# Editing a 77-residue minibinder against a bacterial dimethylformamidase-like domain

The binder covers a patch of the target built around one strand, in which greasy and aromatic side chains are interspersed with arginines and histidines. Around that strand lie a proline-rich loop, a loop carrying a tryptophan beside a glutamate, and a small polar loop of serine, glycine and aspartate. The patch therefore offers greasy surface, charge and exposed backbone at once.

The target is an N,N-dimethylformamidase beta subunit-like C-terminal domain-containing protein from Bacteria, and the sequence may be one domain of it. Structures and binding effects here are all computed; they are plausible, but nothing was measured.

Target sequence: MKPETIDERTGLTRGGQRVSTVPDPAGRPHRIFHRVGRFGGLSEAERARPNYAAPFDLELPNEGTLMGARNPFPPNGSADWIVSKADHWIFEGTGMRNGDRIPGLVGWEHHGEPADIPGLEVVAEGTTINSGDLESPYAATVYPGPRGNWVFNAATIFWSMGLSAPPGLVPPYSHYGRPHGPDKRVQRITANFLTACKATPDR

Starting binder sequence: GMTNLEIEEEVAKAVLKRVAEEPPEDGDVFTLHLKIDGNDIVADVQAEQISEDLLTADVLITNETTGYINEIIIELN

The two are predicted to dock like this:
Amino acid sequence: MKPETIDERTGLTRGGQRVSTVPDPAGRPHRIFHRVGRFGGLSEAERARPNYAAPFDLELPNEGTLMGARNPFPPNGSADWIVSKADHWIFEGTGMRNGDRIPGLVGWEHHGEPADIPGLEVVAEGTTINSGDLESPYAATVYPGPRGNWVFNAATIFWSMGLSAPPGLVPPYSHYGRPHGPDKRVQRITANFLTACKATPDR
Amino acid sequence: GMTNLEIEEEVAKAVLKRVAEEPPEDGDVFTLHLKIDGNDIVADVQAEQISEDLLTADVLITNETTGYINEIIIELN
Repeated sequence: MKPETIDERTGLTRGGQRVSTVPDPAGRPHRIFHRVGRFGGLSEAERARPNYAAPFDLELPNEGTLMGARNPFPPNGSADWIVSKADHWIFEGTGMRNGDRIPGLVGWEHHGEPADIPGLEVVAEGTTINSGDLESPYAATVYPGPRGNWVFNAATIFWSMGLSAPPGLVPPYSHYGRPHGPDKRVQRITANFLTACKATPDR
Repeated sequence: GMTNLEIEEEVAKAVLKRVAEEPPEDGDVFTLHLKIDGNDIVADVQAEQISEDLLTADVLITNETTGYINEIIIELN
């Protein structure tokens, strides 16, 4: 979560973050951006109530229970995107095999720690390394929804860098690598997923 | 007792104290174990260089006493 401009009318960022200021040991003020969670717009009294639960403590789903895997800790790092279930339908027409890599496609924030969802399959997985040499898991997941729909989590904020780019764009560097650019395999994986979603028209 | 917002501000002060003692670089991580208003707090911190002039700390705050978890961002400079 990155700092944002404060809306003067609400006192919040556009994402609904509460902003406060605290001093460092020398007395210099530092801005602090407090995540409001999914209940953006809650008053301070509501947030201060005993037993107010943060998103992670609510019996509400975290992002993993919706997406297939959550952001792990450490929350960022870099890695190649490595196929782990090449016989999965999402890879049809790609020519990929287990262990094949899409260079540098996992970077910065990523998703690992797959959720316990019926029918969920991990299709690519591995380990990121951050600049502090700490390791973190990533896992791309596919699971079926209740009406035959599909949910695909690519595990990486860089997935779109494998789809297309304007001429001359150099993908952003992250820790130890960067995406190599548009990739026919990423395009085909994405097309396979979208085709599967279209095959369930009765919603 | 202190509100969760007040606890988060105290966590931020502790992070700033640690940063003053050991200035981090982009991607550095560290963990603080704090006692605030009788609560056992774990703060997992990752520094991120947003631009040449802006370094931030992403802090995952876990209150092990109450179960409260939240994330804050601290501008470090």

The binder has one long helix followed by a four-stranded sheet. In the starting model, the helix lies over target residues from Arg18 to His34. Binder strand 4 runs alongside the target strand, with backbone hydrogen bonds to Arg31, Phe33 and Arg35. Each trial below is compared with the working design, meaning the best one so far.

## Trial 1: glutamate 8 to arginine, isoleucine 72 to arginine

This trial changed glutamate 8 on the helix and isoleucine 72 on strand 4, both to arginine. The pair is predicted to bind far more weakly, so the working design stayed as it was. Before the change, Glu8 hydrogen-bonded to the target's His34, and Ile72 sat against Ile32 and His34. The variant's pose was too uncertain to assign new contacts to either arginine. A likely reason is that Arg72 put a charge where a greasy side chain had met Ile32, but the two substitutions were not separated.

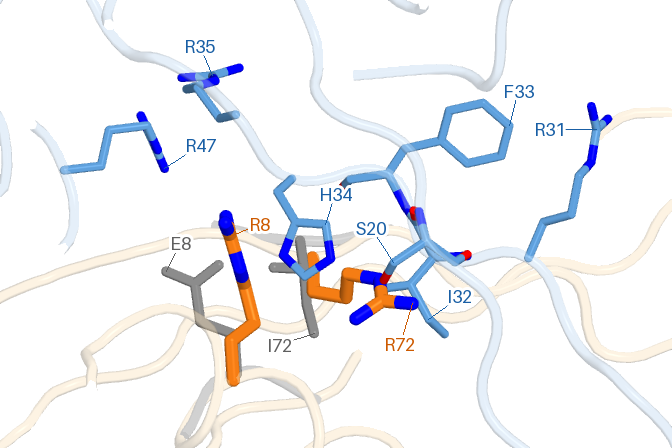
Glutamate 8 to arginine and isoleucine 72 to arginine, with the variant laid onto the earlier design's pose, near target residues Phe33, His34 and Arg35; old side chains are gray, new ones orange and target residues blue. Dashes in these pictures mark polar contacts in a single prediction; the text goes by what most predictions agree on, which may be fewer bonds.

## Trial 2: glutamine 46 to methionine

Here glutamine 46, on strand 2, became methionine. Predicted binding is stronger, and the substitution was carried forward. Gln46 had no lasting contact with the target, whereas Met46 rests against Trp108. The pose also shifted: Val42 now touched Ser131, and Asp44 reached both Trp108 and a hydrogen bond to Ser131. Methionine is greasier than glutamine and probably suits the broad face of a tryptophan better, although the shift in pose may have contributed as well.

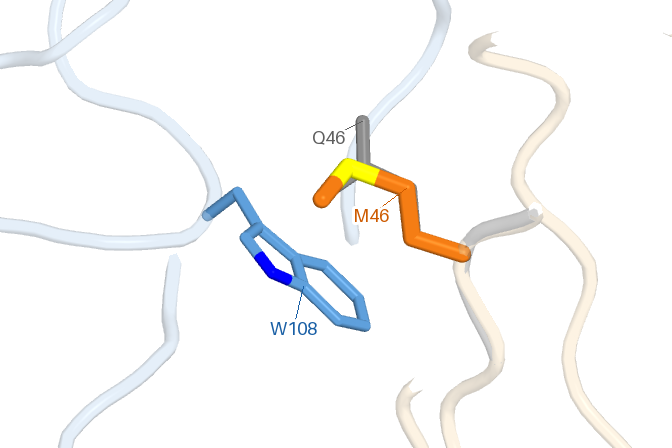
Glutamine 46 to methionine beside the target's Trp108, with the old binder laid onto the new pose.

## Trial 3: aspartate 58 to glutamate

Aspartate 58, on strand 3, was lengthened to glutamate. The predicted effect is close to nil, and the working design was kept. Asp58 had only slight contact with the target's Trp108, and Glu58 had no more. The charge is the same and the side chain only a little longer, which probably explains why so little changed.

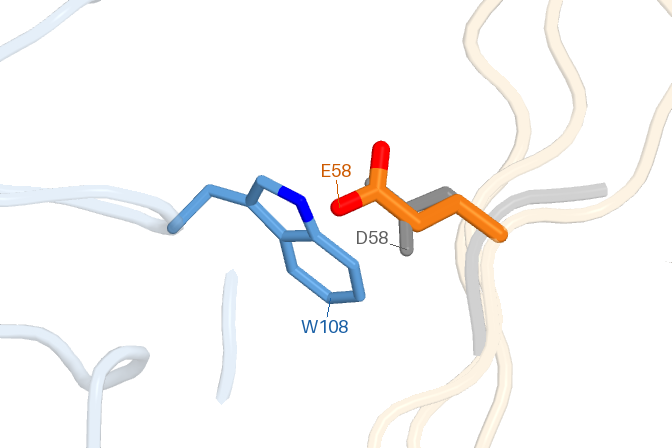
Aspartate 58 to glutamate near the target's Trp108.

## Trial 4: threonine 56 to isoleucine, isoleucine 73 to tryptophan

Two strand residues changed together: threonine 56 to isoleucine on strand 3, and isoleucine 73 to tryptophan on strand 4. The double variant is expected to bind about as well as the working design, which was not replaced. Position 56 had no steady contact with the target before or after. Trp73 kept the backbone pairing with Phe33 and added side-chain contact with it. Elsewhere, the binder's Tyr68 gained contact with Gly41, including a hydrogen bond to its backbone, while Ile50 lost Met1. The contacts gained outnumber the one lost, so they do not explain the flat result.

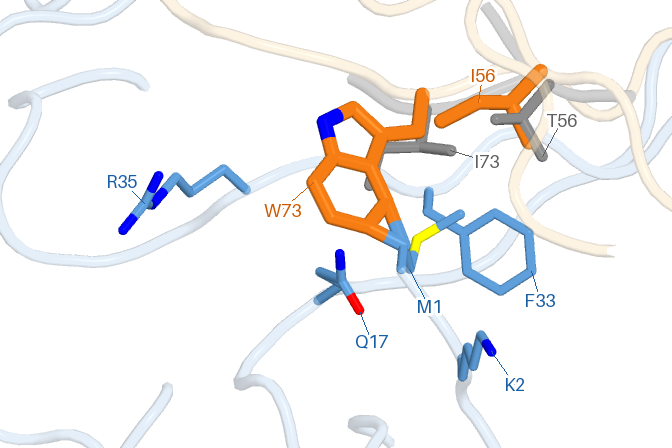
Isoleucine 73 to tryptophan and threonine 56 to isoleucine, with target residues Met1, Phe33 and Arg35 among those drawn.

## Trial 5: isoleucine 69 to phenylalanine

Isoleucine 69, on strand 4, was replaced by phenylalanine. The complex is predicted to be neither stabilized nor destabilized to any real degree, and the working design stood. Ile69 had touched Phe73, Pro74 and Leu134 of the target; Phe69 touched Phe73 and Pro75. Nearby, the binder's Leu60 exchanged Pro75 for Trp108. One greasy set of contacts seems to have been traded for another.

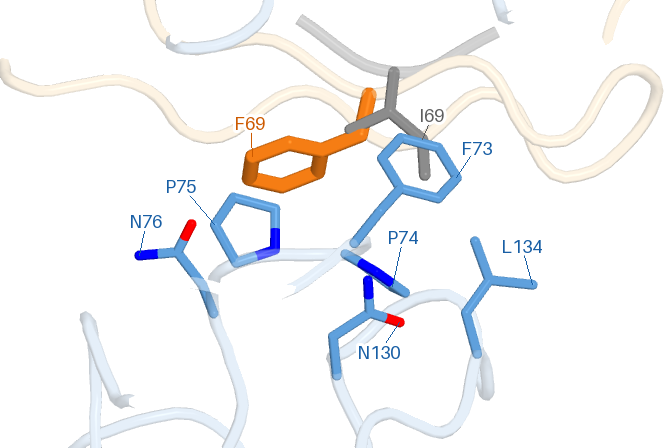
Isoleucine 69 to phenylalanine by the target's Phe73, Pro74, Pro75 and Leu134.

## Trial 6: alanine 20 to glutamate, leucine 60 to tyrosine, glutamate 75 to phenylalanine

Three substitutions came together: alanine 20 to glutamate at the end of the helix, leucine 60 to tyrosine on strand 3, and glutamate 75 to phenylalanine on strand 4. The triple variant is predicted to bind more tightly, and it became the working design. Glu20 still touched Pro25, as the alanine had. Tyr60 kept Pro75 and Asn76, then added Trp108 and Glu109, the latter also through a hydrogen bond. Phe75 gave up a salt bridge with Arg31 but kept its backbone pairing there and its contact with Phe33. Tyrosine offers both a ring and a hydroxyl, which plausibly suits a site with a tryptophan beside a glutamate. Even so, the trial does not show which of the three mattered.

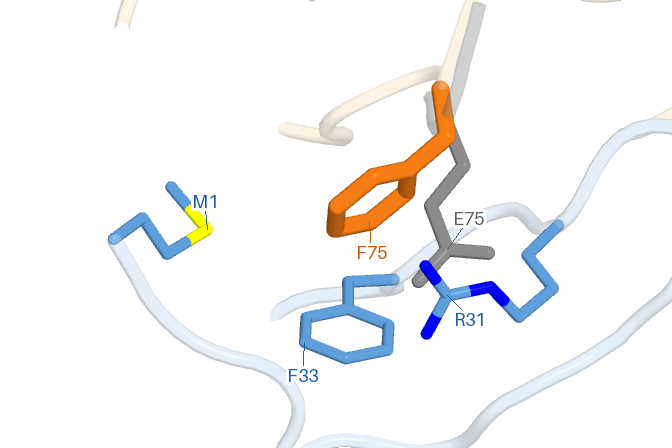
Glutamate 75 to phenylalanine near the target's Met1, Arg31 and Phe33.

## Trial 7: glutamate 8 to glutamine, isoleucine 69 to methionine, glutamate 71 to leucine

This trial combined glutamate 8 to glutamine on the helix with isoleucine 69 to methionine and glutamate 71 to leucine, both on strand 4. Predicted binding is weaker, and the working design was retained. Gln8 kept the hydrogen bond to His34, and Met69 still lay against Phe73. The clearest change was at position 71, where leucine kept the backbone pairing with Arg35 but lost the salt bridge to it. It also removed a negative charge near the target's Glu109, which by itself might have helped. Hydrogen bonds from Asp44 to Asn76 and from Asn70 to the backbone of Arg35 disappeared too. Losing the charge pair with Arg35 is a reasonable suspect, though not an isolated one.

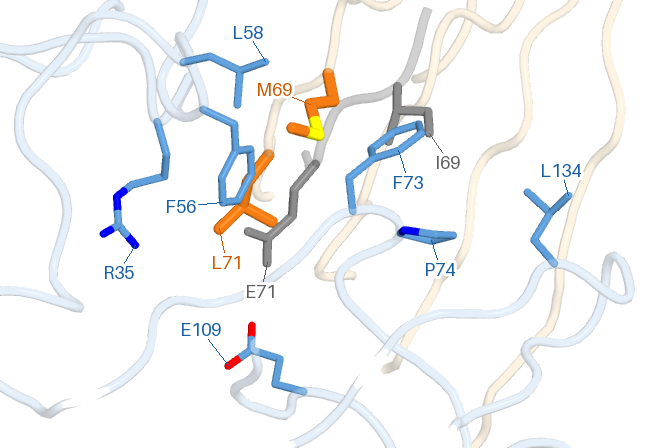
Glutamate 71 to leucine and isoleucine 69 to methionine, with target residues Arg35, Phe73 and Glu109 among those drawn.

## Trial 8: glutamate 64 to lysine

Glutamate 64, in the loop before strand 4, was changed to lysine, reversing its charge. The variant is predicted to be a stronger binder and was carried forward. Glu64 had made only marginal contact with Gly132. Lys64 lies against that glycine and forms a salt bridge with the target's Asp133. Opposite charges attract, so a lysine probably suits this spot better than an acid does.

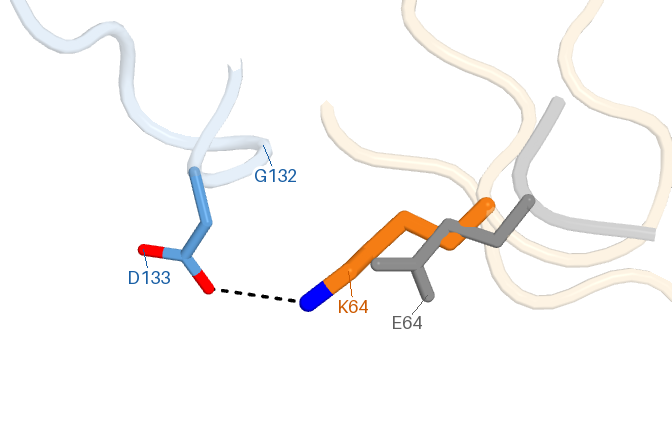
Glutamate 64 to lysine beside the target's Gly132 and Asp133.

## Trial 9: aspartate 58 to glutamate

The aspartate 58 to glutamate substitution was tried again, now with Tyr60 as its neighbor on strand 3. This time the predicted effect is negative, and aspartate stayed. Asp58 had rested against Trp108 with its charge near that of Glu109; Glu58 kept only a faint contact with Trp108. Tyr60 also lost its hydrogen bond to Glu109 and its packing there. The longer acid may have disturbed Tyr60, which would fit the neutral result seen before that tyrosine was present.

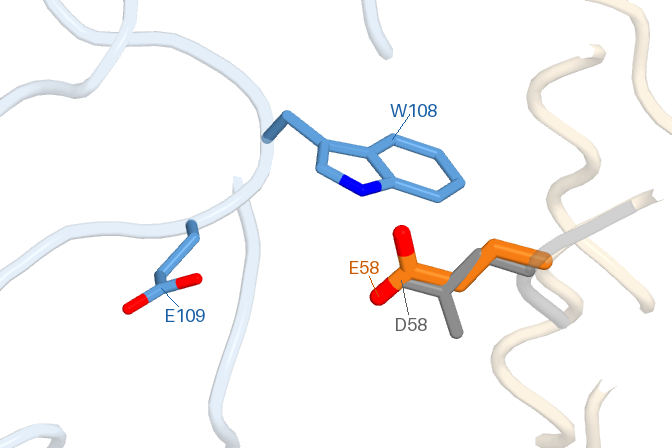
Aspartate 58 to glutamate near the target's Trp108 and Glu109.

## Trial 10: isoleucine 69 to phenylalanine

Phenylalanine was tried once more at position 69 on strand 4, in the updated background. Predicted binding is essentially unchanged, so isoleucine remained. Phe69 kept the isoleucine's contacts with Phe73, Pro74 and Leu134 and added Pro75, while Asp44 gained contact with Ser131. The larger ring evidently fits this greasy pocket, but the extra contact brought no clear predicted benefit.

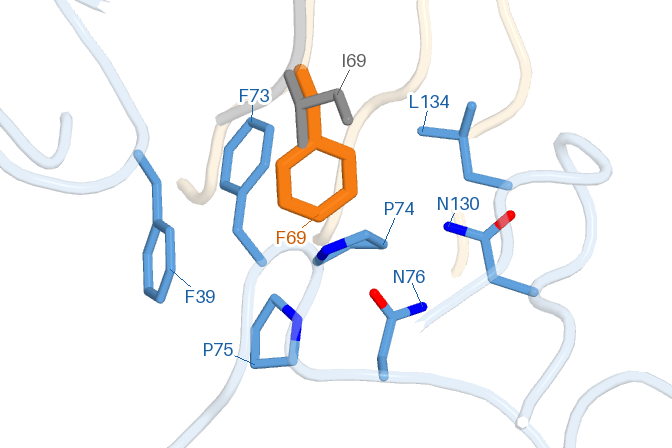
Isoleucine 69 to phenylalanine among the target's Phe73, Pro74, Pro75 and Leu134.

## Trial 11: asparagine 70 to glutamate

Asparagine 70, on strand 4, became glutamate. The variant is expected to be a weaker binder, and the working design did not change. The asparagine side chain had hydrogen-bonded to the backbone of Arg35. Glu70 still touched Arg35, but its hydrogen bond went to the backbone of Gly37 instead. Lys13 lost Pro23, and Asp44 lost its hydrogen bond to Asn76. The shorter, uncharged asparagine probably matches the Arg35 backbone better.

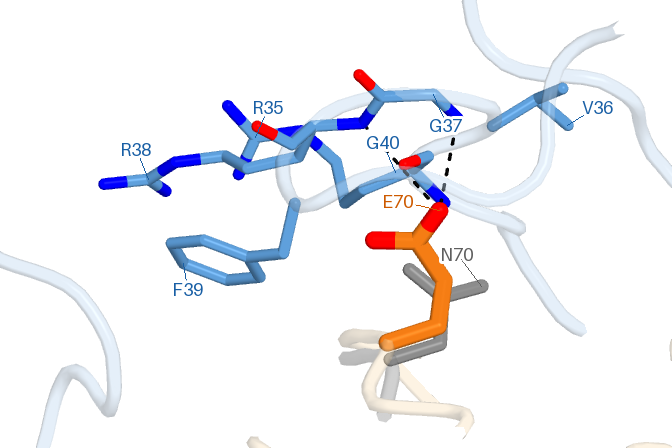
Asparagine 70 to glutamate near the target's Arg35, Gly37 and Gly40.

## Trial 12: valine 29 to isoleucine, isoleucine 69 to phenylalanine

This trial paired valine 29 to isoleucine on strand 1 with isoleucine 69 to phenylalanine on strand 4. Together they are predicted to stabilize the complex, and both were carried forward. Val29 had touched Trp108; Ile29 touched Trp108 and Ser174. Phe69 again covered Phe73, Pro74, Pro75 and Leu134, and now met Phe39 as well. Asp44 gained Ser131, and Asn70 gained Gly40. Since Phe69 alone had twice been neutral, the added bulk of Ile29, or the combination, is the likelier source of the gain; Ile29 was never tried alone.

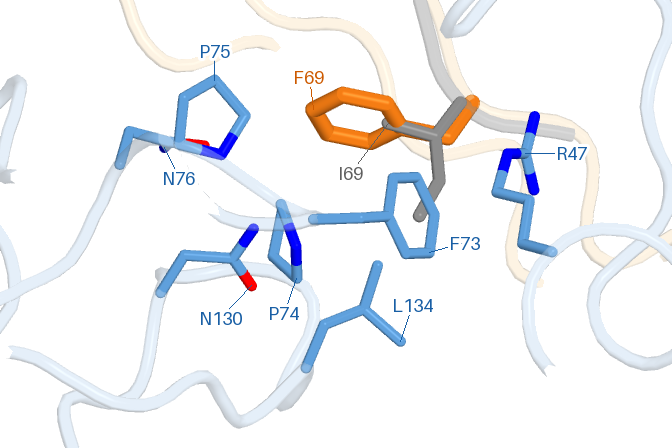
Isoleucine 69 to phenylalanine, with the target's Phe73, Pro74, Pro75 and Leu134 among the residues drawn.

## Trial 13: phenylalanine 75 to lysine

Phenylalanine 75, near the end of strand 4, was changed to lysine. The prediction shows no meaningful difference, and phenylalanine stayed. Phe75 had lain against Met1, Arg31 and Phe33, all of which the lysine side chain gave up. The backbone hydrogen bonds to His30 and Arg31 survived, and Glu71 gained contact with Arg35. The retained backbone pairing may be why the position tolerated such a different side chain.

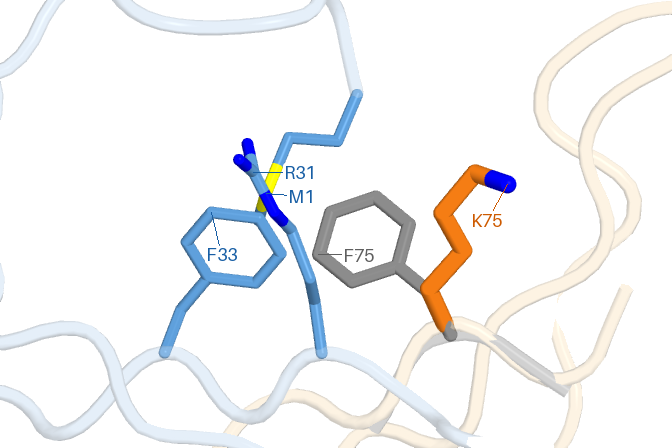
Phenylalanine 75 to lysine near the target's Met1, Arg31 and Phe33.

## Trial 14: leucine 16 to threonine, isoleucine 29 to methionine, valine 42 to threonine

Three substitutions were made at once: leucine 16 to threonine on the helix, isoleucine 29 to methionine on strand 1, and valine 42 to threonine on strand 2. The triple variant is predicted to bind more weakly and was not adopted. Thr16 still touched Asp24 and His30. Met29 kept Trp108 and Ser174 and added Phe158 and Pro172. Thr42 kept Ser131 and Gly132 and gained a hydrogen bond to the backbone of Gly132. Thr62 also gained a hydrogen bond to Asn130, while Asp44 lost its packing against Ser131. More was gained than lost, so the contacts do not account for the result, and no single substitution can be blamed.

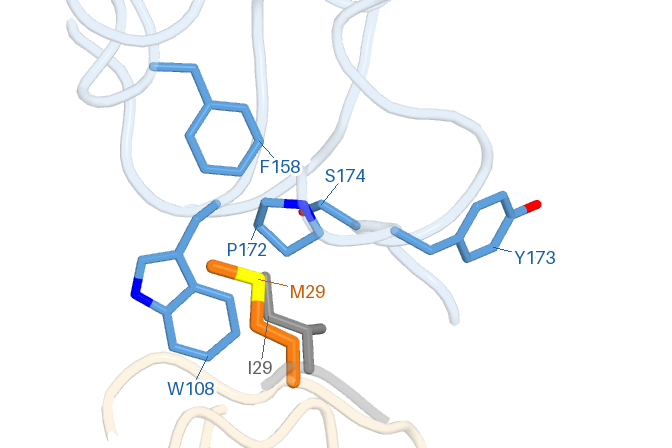
Isoleucine 29 to methionine near the target's Trp108, Phe158, Pro172 and Ser174.

## Trial 15: aspartate 58 to glutamate

Glutamate was tested at position 58 on strand 3 a further time. It is predicted to bind about as tightly as the working design, which kept its aspartate. Glu58 held the contact with Trp108 and added a hydrogen bond to it, yet its charge still sat near that of Glu109. That unfavorable pairing of two acids may have offset the new bond.

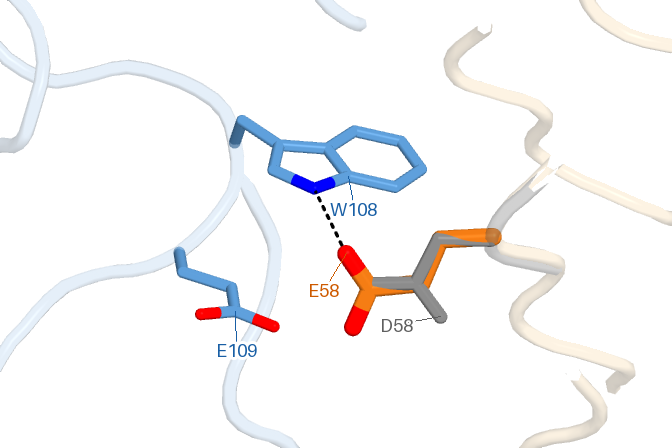
Aspartate 58 to glutamate beside the target's Trp108 and Glu109.

## Trial 16: valine 42 to arginine

Valine 42, on strand 2, was replaced by arginine. The substitution is predicted to destabilize the complex severely, and valine was kept. Val42 had rested against Ser131 and Gly132. Arg42 hydrogen-bonded to Ser131 but lost Gly132. Around it, Ile29 lost Ser174, and Asp44 lost its hydrogen bonds to Asn76 and to the backbone of Ser131. A long, charged side chain was probably too large for this close-fitting spot.

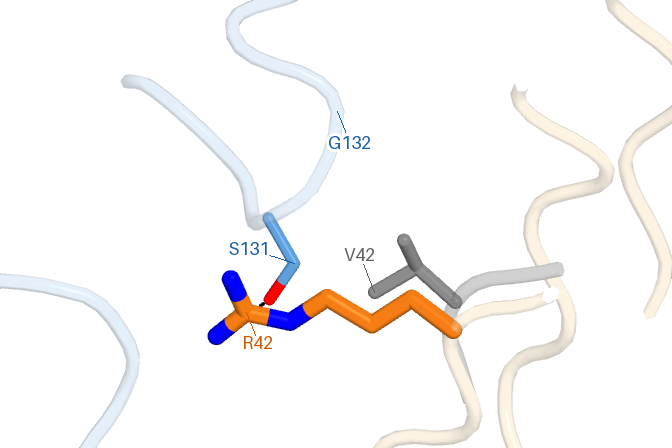
Valine 42 to arginine near the target's Ser131 and Gly132.

## The best design

The best design overall is the one from trial 12, and it is predicted to bind far more tightly than the starting binder. It carries Glu20, Ile29, Met46, Tyr60, Lys64, Phe69 and Phe75.

Final binder sequence: GMTNLEIEEEVAKAVLKRVEEEPPEDGDIFTLHLKIDGNDIVADVMAEQISEDLLTADVYITNKTTGYFNEIIIFLN

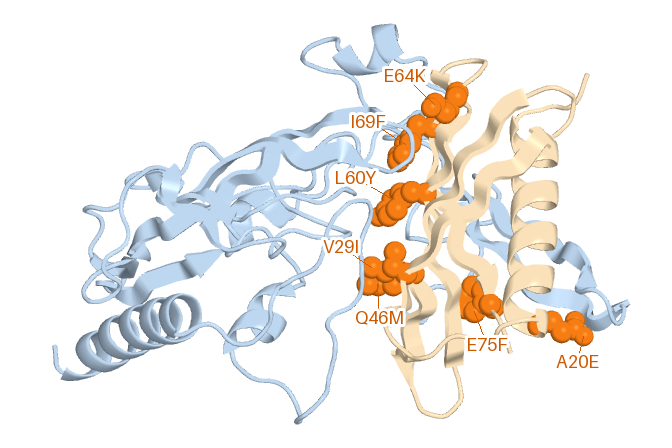
The whole final complex, with the target in pale blue, the binder in pale orange and the side chains that differ from the start as orange spheres.

## What this target wants from a binder

The predictions favor a strand laid along target residues 31 to 35, with side chains chosen to suit each neighbor. On that strand, position 70 favors asparagine over glutamate. Position 71 appears to want an acid for Arg35, and position 72 a greasy residue for Ile32 and His34, though both were tested only in combinations. Position 75 is forgiving, since phenylalanine and lysine came out alike.

Around Trp108, the predictions favor methionine at 46 and, less certainly, isoleucine at 29 and tyrosine at 60. Position 58 gained nothing from a longer acid in any of three backgrounds; with Glu109 close by, a neutral residue there is an untested idea. Position 69 accepts isoleucine or phenylalanine against Phe73 and the prolines.

By the polar loop, lysine at 64 suits Asp133, while position 42 should stay small and uncharged, with valine the best residue tried. On the helix, Glu8 is a sensible residue to keep for His34, though its role was never isolated. Above all, the predictions advise against placing arginine where a compact, greasy side chain already fits, and against disturbing Asp44 and Tyr60, whose contacts were often lost in the weaker variants.